Nanobody mutants against a DUF2294 domain-containing protein

The most distinctive residue of this site is a methionine on a target helix: a flexible, greasy side chain with a nanobody tryptophan resting against it. The target is a DUF2294 domain-containing protein from Cyanobacteriota, and the binder is a nanobody that reaches it mostly through three loops, CDR1, CDR2 and CDR3. All structures and binding outcomes here are computed, not measured.

Target sequence: MIMTSTTSKKPTRGQLERTLSQQFQKLYREHLNHSTGKVTCQLFDDKLTIIVEDSLTQPEQLLLEESKSEIVEQMRSDLDGAIRPKIIDLVEEILGQKVIDLMSDTTLKTGRSGVVIILSGQSQPLDANKTP

Starting nanobody: QVQLQESGGGLVQAGGSLRLSCAASGTISSFWFVGWYRQAPGKERELVAGIVGGVYTAYADSVKSRFTISRDNAKNTVYLQMNSLKPEDTAVYYCAAHDLSPLLKTYWGQGTQVTVSS

In silico complex, binder last:
């Protein structure tokens, strides 16, 4: 859900976290043809953390079963690089803040991805277009 | 942007062979992953075989040694040679191409039915 300054009602931190989690799952499903496990998003101060359970796609899992972990590491690196701009767009759109930095990694052993995002300094949606 | 068209499905007796083709409307040789999925009635779509980055082939355990994926880059076509077919191989087979370009998109064919009679 995209929030605007015209509603006067701001979503709670919990609502934003749930929206981010749902939209992140949708990102994987629609773009990667993959249904993740649980996606946990947590906002605190100017930081956002995202944990994706069962993040490895079917192609990645198939190559892991063939003991080609070095190839899967490269596949995931390329995938994480390609998905990075979409994560940034999604986060900026939902939170109304700029992404200053994004750090991510994926563990092949447990199939889990982690993302840490530094935000421009607001943990709440912005009414930026109303300032003088 | 890319259209995929499968062909080669049909009815075959157990132990028989079929060759599926997936013709693409454009270049897919550089895609992150290109391959074949299948979906049996009441089951989720599962990856059967694929090519990573145009180089590495991989196969699901259930089809290993019986199925061979190959490609002809000049024709933008991917093939699945299916030998020693079993009734358990009965499914709709889908060609898919996973692209990591700016759109981050997966392209799907419409599917081709493979039916293996006992």
């Amino acid at each position: 859900m995209i929030m605007t300054s015209t509603t006067s009602k701001k979503p709670t931190r919990g609502q934003l976290e749930r929206t981010l989690s749902q939209q992140f799952q949708k990102l994987y499903r629609e773009h990667l043809n993959h249904s993740t496990g649980k996606v946990t998003c947590q906002l605190f101060d100017d930081k956002l953390t995202i944990i994706v359970e069962d993040s490895l796609t079917q192609p990645e899992q198939l190559l892991l079963e063939e003991s080609k972990s070095e190839i899967v590491e490269q596949m995931r690196s390329d995938l994480d690089g390609a998905i990075r701009p979409k994560i940034i767009d999604l986060v900026e759109e939902i939170l109304g803040q700029k992404v200053i930095d994004l750090m991510s990694d994926t563990t092949l052993k447990t199939g889990r991805s982690g993302v840490v995002i530094i935000l421009s300094g607001q943990s709440q949606p912005l009414d930026a277009n109303k300032t003088p | 942007q890319v259209q995929l068209q499968e062909s080669g499905g049909g009815l075959v007796q157990a132990g028989g062979s079929l060759r599926l083709s997936c013709a693409a409307s454009g270049t897919i040789s550089s895609f992150w992953f290109v391959g074949w999925y299948r979906q049996a009635p009441g089951k989720e779509r599962e990856l059967v075989a694929g090519i990573v980055g145009g180089v590495y082939t991989a196969y699901a355990d259930s089809v290993k040694s019986r199925f061979t994926i190959s490609r002809d880059n000049a024709k933008n076509t991917v093939y699945l040679q299916m030998n020693s077919l079993k009734p358990e191989d009965t499914a709709v087979y889908y060609c898919a191409a996973h692209d990591l370009s700016p759109l981050l998109k997966t392209y799907w064919g419409q599917g081709t039915q493979v039916t293996v009679s006992s």

Numbering runs sequentially along each chain, not by an antibody scheme. The methionine is target M75. Around it lie target P59, L62, L63, I71, L79 and A82, a largely hydrophobic surface edged by charged E66, D78 and K86. Binder W32 (CDR1) covers M75, L79, P59 and E60, and its side chain hydrogen-bonds to the backbone of M75. Binder V52 and A58 (CDR2) face L62 and L63, while binder L100 and L104 (CDR3) cover the stretch from D78 to K86. L104 also reaches H31 and L32 on a separate segment. Framework residues R45 and L47 hydrogen-bond to target Q58 through their backbones.

Mutant 1. The mutations are T57→G + L104→N + K105→R. In the starting design, binder T57 (CDR2) only grazes target E66, and K105 (CDR3) only grazes H31. L104 lies against H31, L32, A82, I83 and K86, with a backbone hydrogen bond to H31. The sequence containing all three is predicted to bind the target more loosely, so the starting design stays the best design so far. N104 keeps only its contact with K86 and loses the backbone bond. Y56 gains contacts with E66 and K68. A likely reason is that polar asparagine suits this greasy patch poorly.

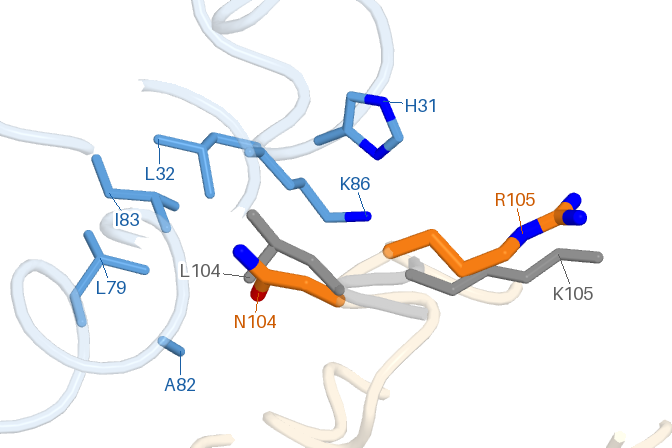
Close-up of L104→N and K105→R, with old side chains gray, new ones orange and target H31, L32, L79, A82, I83 and K86 blue. In every panel, a dashed line is a polar contact in that particular model; the text follows the consensus of the predictions, so the two can differ.

Mutant 2. The mutations are Y56→F + A58→R + L104→N, again on the starting design. Binder Y56 (CDR2) rests on target I71, A58 on L62 and L63, and L104 on its patch from H31 to K86. This variant is predicted to engage the target far less strongly than the best design so far, which is kept. The model finds no placement it trusts, so no new contacts can be read. One plausible factor is the large, charged arginine at 58, where a small alanine had faced two leucines, but asparagine at 104 may matter as much.

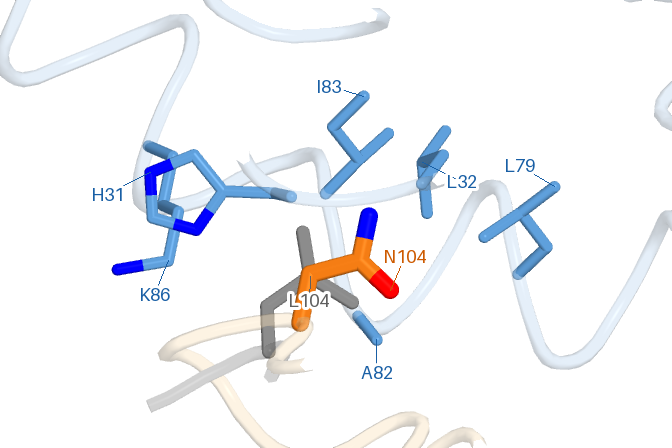
L104→N laid onto the earlier design's pose, near target H31, L32, L79, A82, I83 and K86.

Mutant 3. The mutations are W32→N + F33→I + L104→T. Binder W32 has the contacts described above, plus one with target T57; F33 (CDR1) sits on P59; L104 covers its CDR3 patch. Together they are predicted to leave the binder's hold much looser than that of the best design so far, which again stands. The placement is too uncertain to give contacts. Asparagine and threonine both offer less greasy surface than the residues they replace, which may explain much of the loss, though the three effects cannot be separated.

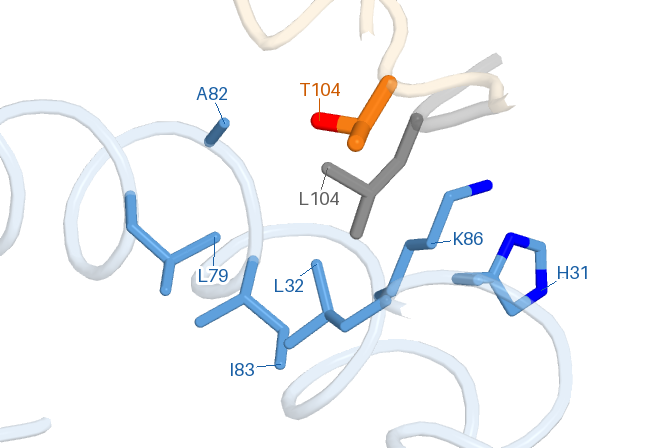
L104→T laid onto the earlier design's pose, near target H31, L32, L79, A82, I83 and K86.

Mutant 4. The mutations are F33→V + V52→F. Binder F33 rests on target P59, and V52 on L63 and M75. With both in place, the binder is predicted to outperform the best design so far, and both mutations are carried forward. V33 keeps its contact with P59, while F52 now spans P59, L62, L63 and M75. Y37 picks up Q58, A58 trades L63 for E66, and W32 lets go of T57. The broader aromatic surface at 52 probably helps, but the pair was tested only together.

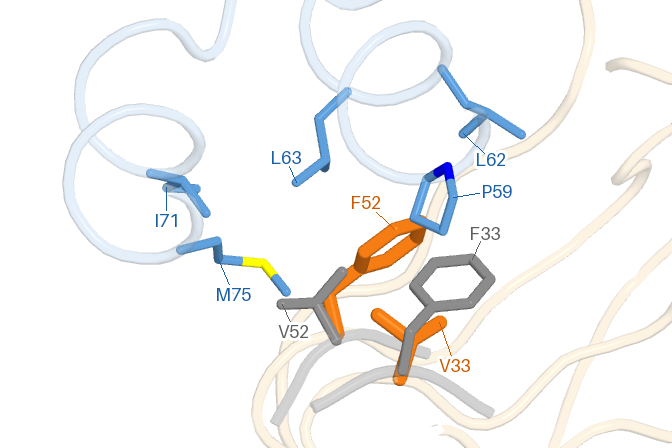
Close-up of V52→F and F33→V beside target P59, L62, L63, I71 and M75.

Mutant 5. The mutations are Y56→F + Y59→L, made on the new best design. Binder Y56 lies against target L63, K68 and I71 and hydrogen-bonds to E66. Y59 (CDR2) makes a backbone hydrogen bond to E66. The predicted binding call is about unchanged relative to the best design so far, so neither mutation is kept. F56 holds the same three packing contacts but has no hydroxyl for E66, and L59 merely brushes L62 and E66. Both bonds to E66 therefore look dispensable here, perhaps because the packing at 56 survives.

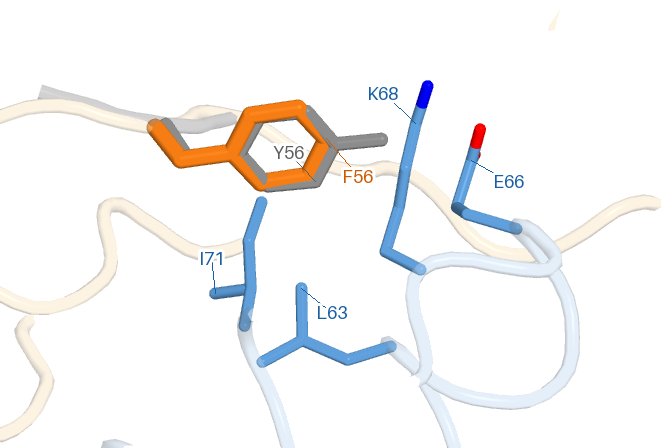
Close-up of Y56→F with target L63, E66, K68 and I71.

Mutant 6. The mutations are W32→R + D99→S. Binder W32 covers target E60, M75 and L79 and bonds to the backbone of M75; D99 (CDR3) has no lasting contact with the target. Predicted binding by this variant trails that of the best design so far, which is retained. R32 forms a salt bridge with D78 but gives up all the tryptophan's contacts. Y59 also loses its backbone bond to E66, and L100 its contact with A82. One charge pair probably does not repay the lost aromatic surface.

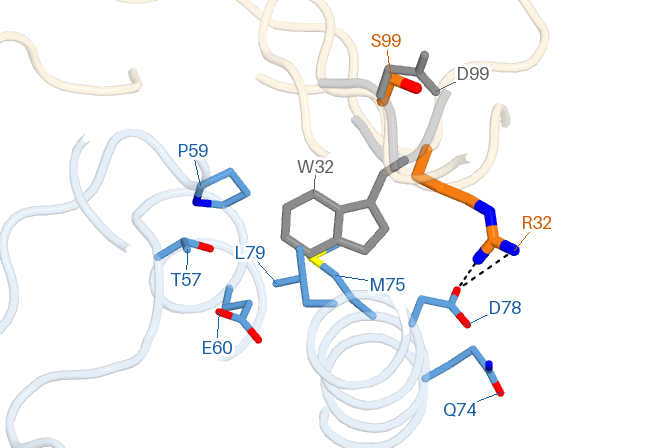
Close-up of W32→R and D99→S with target T57, P59, E60, Q74, M75, D78 and L79.

Mutant 7. The mutations are V33→P + F52→L. Binder V33 touches target P59, and F52 spreads over P59, L62, L63 and M75. The sequence containing both is predicted to bind the target far more loosely, and the best design so far does not change. No trustworthy placement emerges, so the contacts cannot explain the drop. Proline's rigidity may disturb the CDR1 loop, but the smaller leucine at 52 is an equally open suspect.

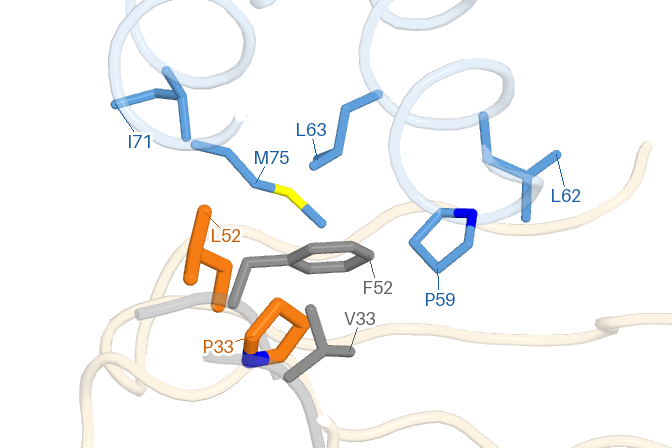
Close-up of F52→L and V33→P around target P59, L62, L63, I71 and M75.

Mutant 8. The mutations are W32→F + L100→S + L103→I. Binder W32 holds target E60, M75 and L79 and the M75 backbone; L100 (CDR3) sits on D78, L79 and A82; L103 (CDR3) just grazes H31 and K86. This variant is predicted to engage the target far less strongly than the best design so far, which remains in place. F32 touches only I71 and M75, S100 scarcely meets D78, and I103 gains A82. L104 loses its backbone bond to H31 while reaching L79. Less greasy surface at 32 and 100 is the likeliest shared cause.

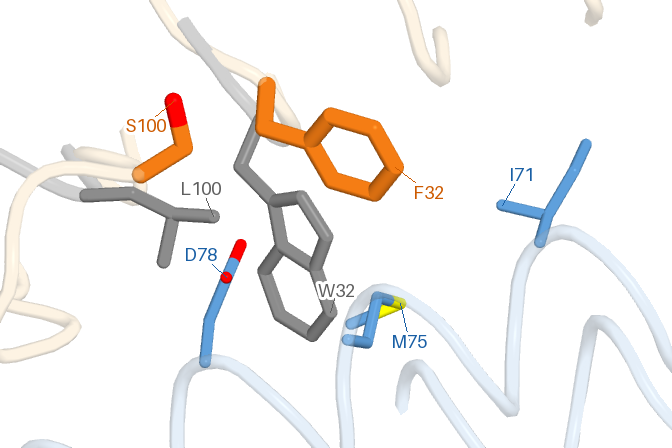
W32→F and L100→S, with the old binder laid onto the new pose, near target I71, M75 and D78.

Mutant 9. The mutations are W32→L + L103→P. Binder W32 has its usual contacts with target E60, M75 and L79, and L103 still only skims H31 and K86. The pair is predicted to leave the binder's hold looser than that of the best design so far, so neither is adopted. L32 keeps M75 alone. P103 gains a backbone hydrogen bond to K86, yet Y59 loses its bond to E66, and L100 its contact with D78. Leucine is greasy but smaller than tryptophan and not aromatic, which may be why it covers less.

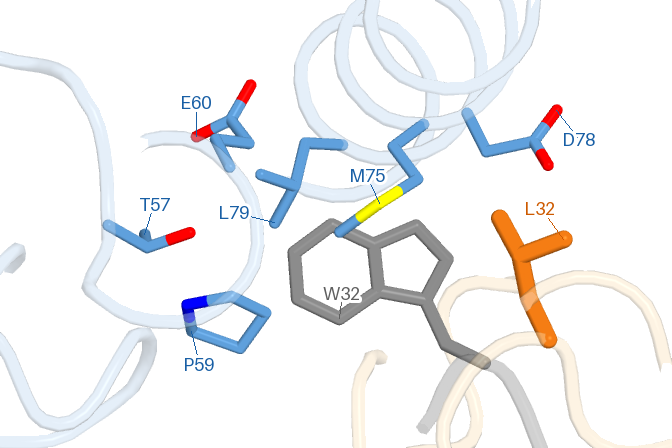
Close-up of W32→L with target T57, P59, E60, M75, D78 and L79.

Mutant 10. The mutations are F52→M + Y59→S + L103→H. Binder F52 spans target P59, L62, L63 and M75; Y59 bonds to E66 through its backbone; L103 lies at the margin of H31 and K86. With these in place, the binder is predicted to match the best design so far, roughly, and that design is kept. M52 retains all four contacts, S59 loses the backbone bond, and H103 stays marginal. Methionine is long and greasy, so it can plausibly stand in for phenylalanine.

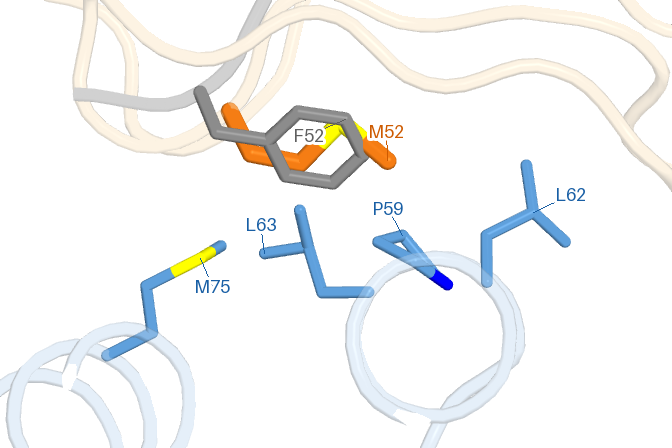
Close-up of F52→M with target P59, L62, L63 and M75.

Mutant 11. The mutations are F52→Y + L100→Y + L104→N. Binder F52 covers its four target residues, L100 rests on D78, L79 and A82, and L104 holds H31, L32, I83 and K86. The predicted binding call is much weakened relative to the best design so far, which stays. The model gives no dependable placement, so the new contacts are unknown. Polar asparagine at 104 and bulky tyrosine at 100 are both possible causes.

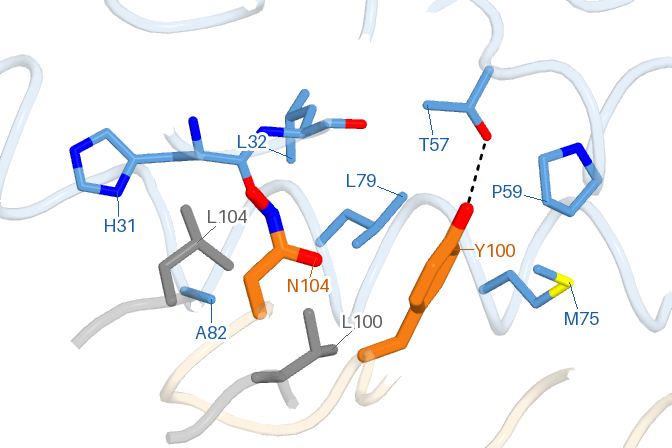
Close-up of L104→N and L100→Y with target H31, L32, T57, P59, M75, L79 and A82.

Mutant 12. The mutations are F52→L + L100→N + L104→F. The three binder residues begin with the same contacts as in mutant 11. Predicted binding by this variant trails that of the best design so far by a wide margin, and nothing is carried forward. L52 loses M75, N100 has no lasting contact, and F104 keeps H31, L32 and A82 but loses K86, I83 and the backbone bond to H31. W32 also loses E60 and its bond to M75. Asparagine's polarity at 100 probably contributes, without accounting for everything.

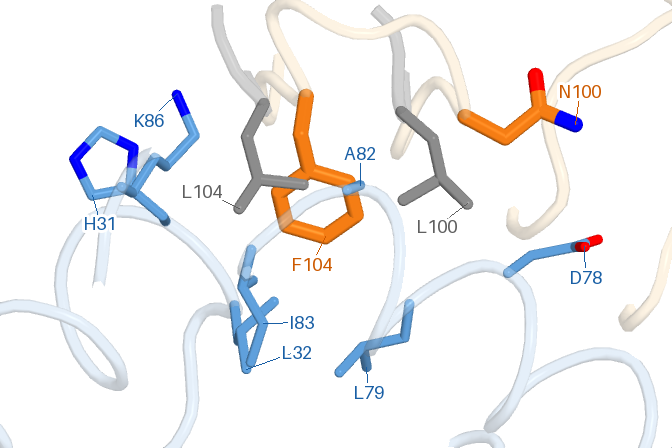
Close-up of L104→F and L100→N with target H31, L32, D78, L79, A82, I83 and K86.

Mutant 13. The mutations are F52→L + A58→P + L103→E. Binder F52 has its four contacts, A58 rests on target L62 and E66, and L103 skirts H31 and K86. The sequence containing all three is predicted to bind the target more loosely, so the best design so far holds its place. L52 loses only L62, P58 swaps E66 for L63, and E103 remains marginal. Y56 also lets go of L63. These shifts are small and do not clearly explain the result.

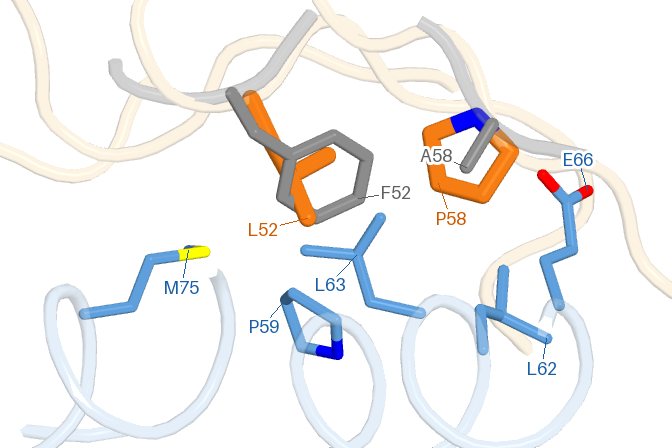
Close-up of F52→L and A58→P with target P59, L62, L63, E66 and M75.

Mutant 14. The mutations are F52→Y + Y59→M + L100→I. Binder F52 packs across its four target residues, Y59 has its backbone bond to E66, and L100 covers D78, L79 and A82. This variant is predicted to engage the target about as strongly as the best design so far, which is not replaced. Y52 loses L62, but its side chain hydrogen-bonds to the backbone of P59. M59 keeps the E66 bond, and I100 loses only A82. Isoleucine, greasy and similar in size to leucine, seems a fair substitute.

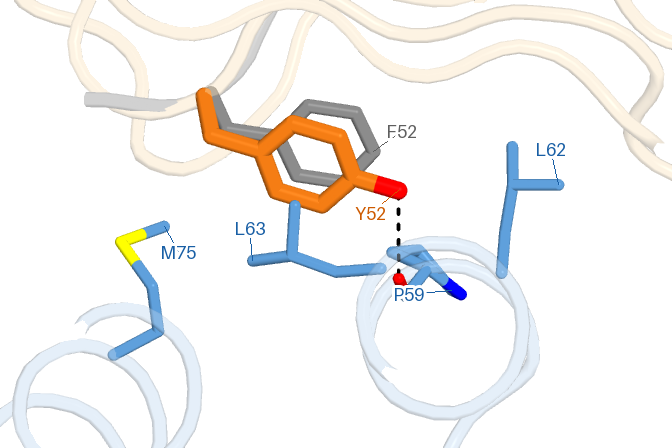
Close-up of F52→Y with target P59, L62, L63 and M75.

Mutant 15. The mutations are G53→N + H98→Q + L103→P. Binder G53 (CDR2) just meets target M75, H98 (CDR3) just meets P59, and L103 makes only slight contact with H31 and K86. Together they are predicted to leave the binder's hold tighter than that of the best design so far, and all three are carried forward. N53 stays peripheral, near M75 and D78. The Q98 side chain hydrogen-bonds to the backbone of H31, and P103 makes backbone bonds to H31 and K86. These new polar links probably help, but no variant separates them.

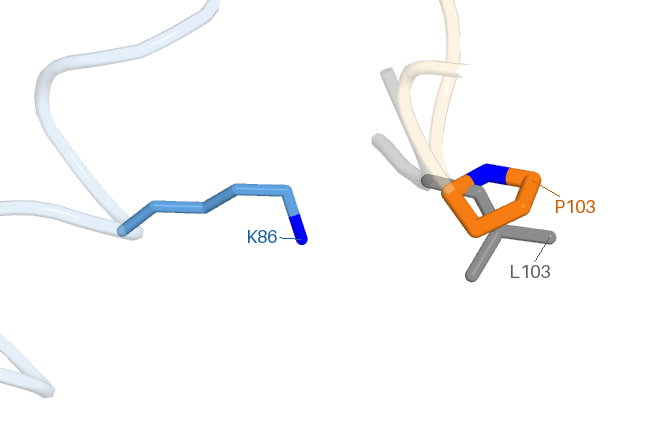
Close-up of L103→P beside target K86.

Mutant 16. The mutations are T57→R + Y59→S + P103→Y, made on the updated best design. Binder T57 now has a backbone hydrogen bond to target K68, Y59 has one to E66, and P103 bonds to H31 and K86. With these in place, the binder is predicted to match the best design so far, more or less, and that design is kept. R57 and S59 lose their bonds, and Y103 keeps only the one to H31. Y56 gains L63 and a hydrogen bond to E66, which may offset part of the loss.

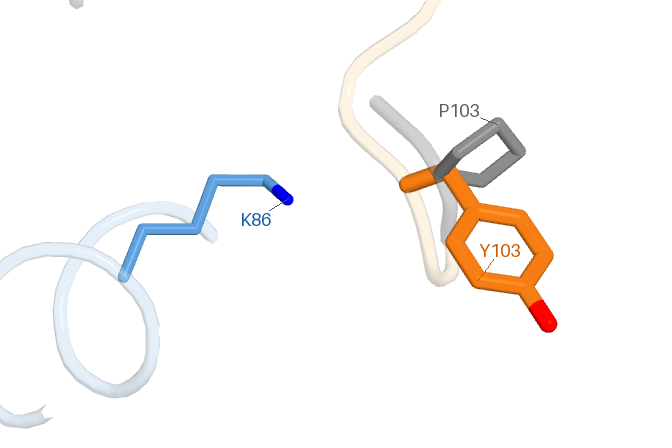
Close-up of P103→Y beside target K86.

Mutant 17. The mutations are T57→D + Y59→F + L104→P. Binder T57 and Y59 hold their backbone bonds to target K68 and E66, while L104 covers H31, L32, A82, I83 and K86 and bonds to H31. The predicted binding call is weakened relative to the best design so far, which therefore stays. D57 loses its bond and F59 keeps its own. P104 keeps the H31 bond but loses I83 and K86, and P103 loses both its backbone bonds. Proline's smaller side chain at 104 may cover too little, though the mutations are not separated.

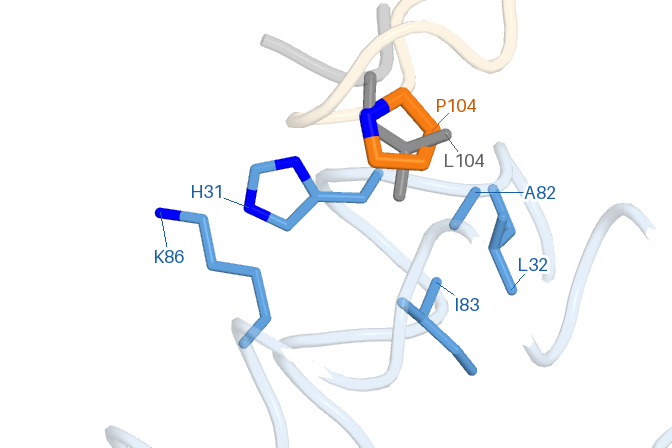
Close-up of L104→P with target H31, L32, A82, I83 and K86.

The best design overall is the one from mutant 15, which carries F33→V, V52→F, G53→N, H98→Q and L103→P. It is predicted to bind far better than the starting design, with a confidently modelled interface.

Final nanobody: QVQLQESGGGLVQAGGSLRLSCAASGTISSFWVVGWYRQAPGKERELVAGIFNGVYTAYADSVKSRFTISRDNAKNTVYLQMNSLKPEDTAVYYCAAQDLSPPLKTYWGQGTQVTVSS

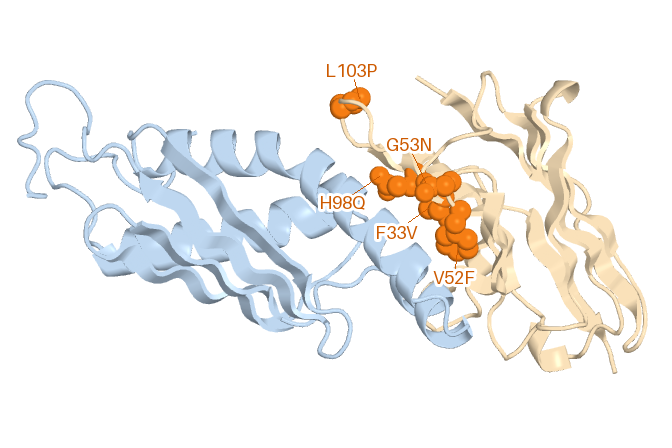
The whole final complex, target pale blue and binder pale orange, with side chains that differ from the start as orange spheres.

What this target wants, as far as the predictions favor anything, is a broad greasy face with a few hydrogen bonds at its edge. Binder position 32 favors tryptophan against M75 and L79: asparagine, arginine, phenylalanine and leucine all appear in weaker mutants, though always with other mutations. Position 104 favors leucine, since asparagine, threonine, phenylalanine and proline all coincide with losses, again in company. Position 100 favors leucine, with isoleucine tolerated; serine, asparagine and tyrosine appear only in much weaker mutants.

Position 52 favors a large greasy side chain across P59, L63 and M75. Phenylalanine is in the best design, and methionine and tyrosine can each match it in some company, while leucine appears only in weaker mutants. At 33, valine is the safe choice on present evidence. At 58, small alanine is preferable to arginine or proline.

The edge is more forgiving. Position 59 accepts leucine, serine or methionine without a predicted loss, and phenylalanine at 56 can be neutral. Position 57 tolerates arginine, while glycine and aspartate appear in weaker mutants. At 103, proline belongs to the best design but also to one weaker mutant, so its value depends on context. Glutamine at 98, bonding to the backbone of H31, is promising but never tested alone. The main thing to avoid is putting small or polar side chains where the binder covers the greasy helix surface, even when they bring a new charge pair.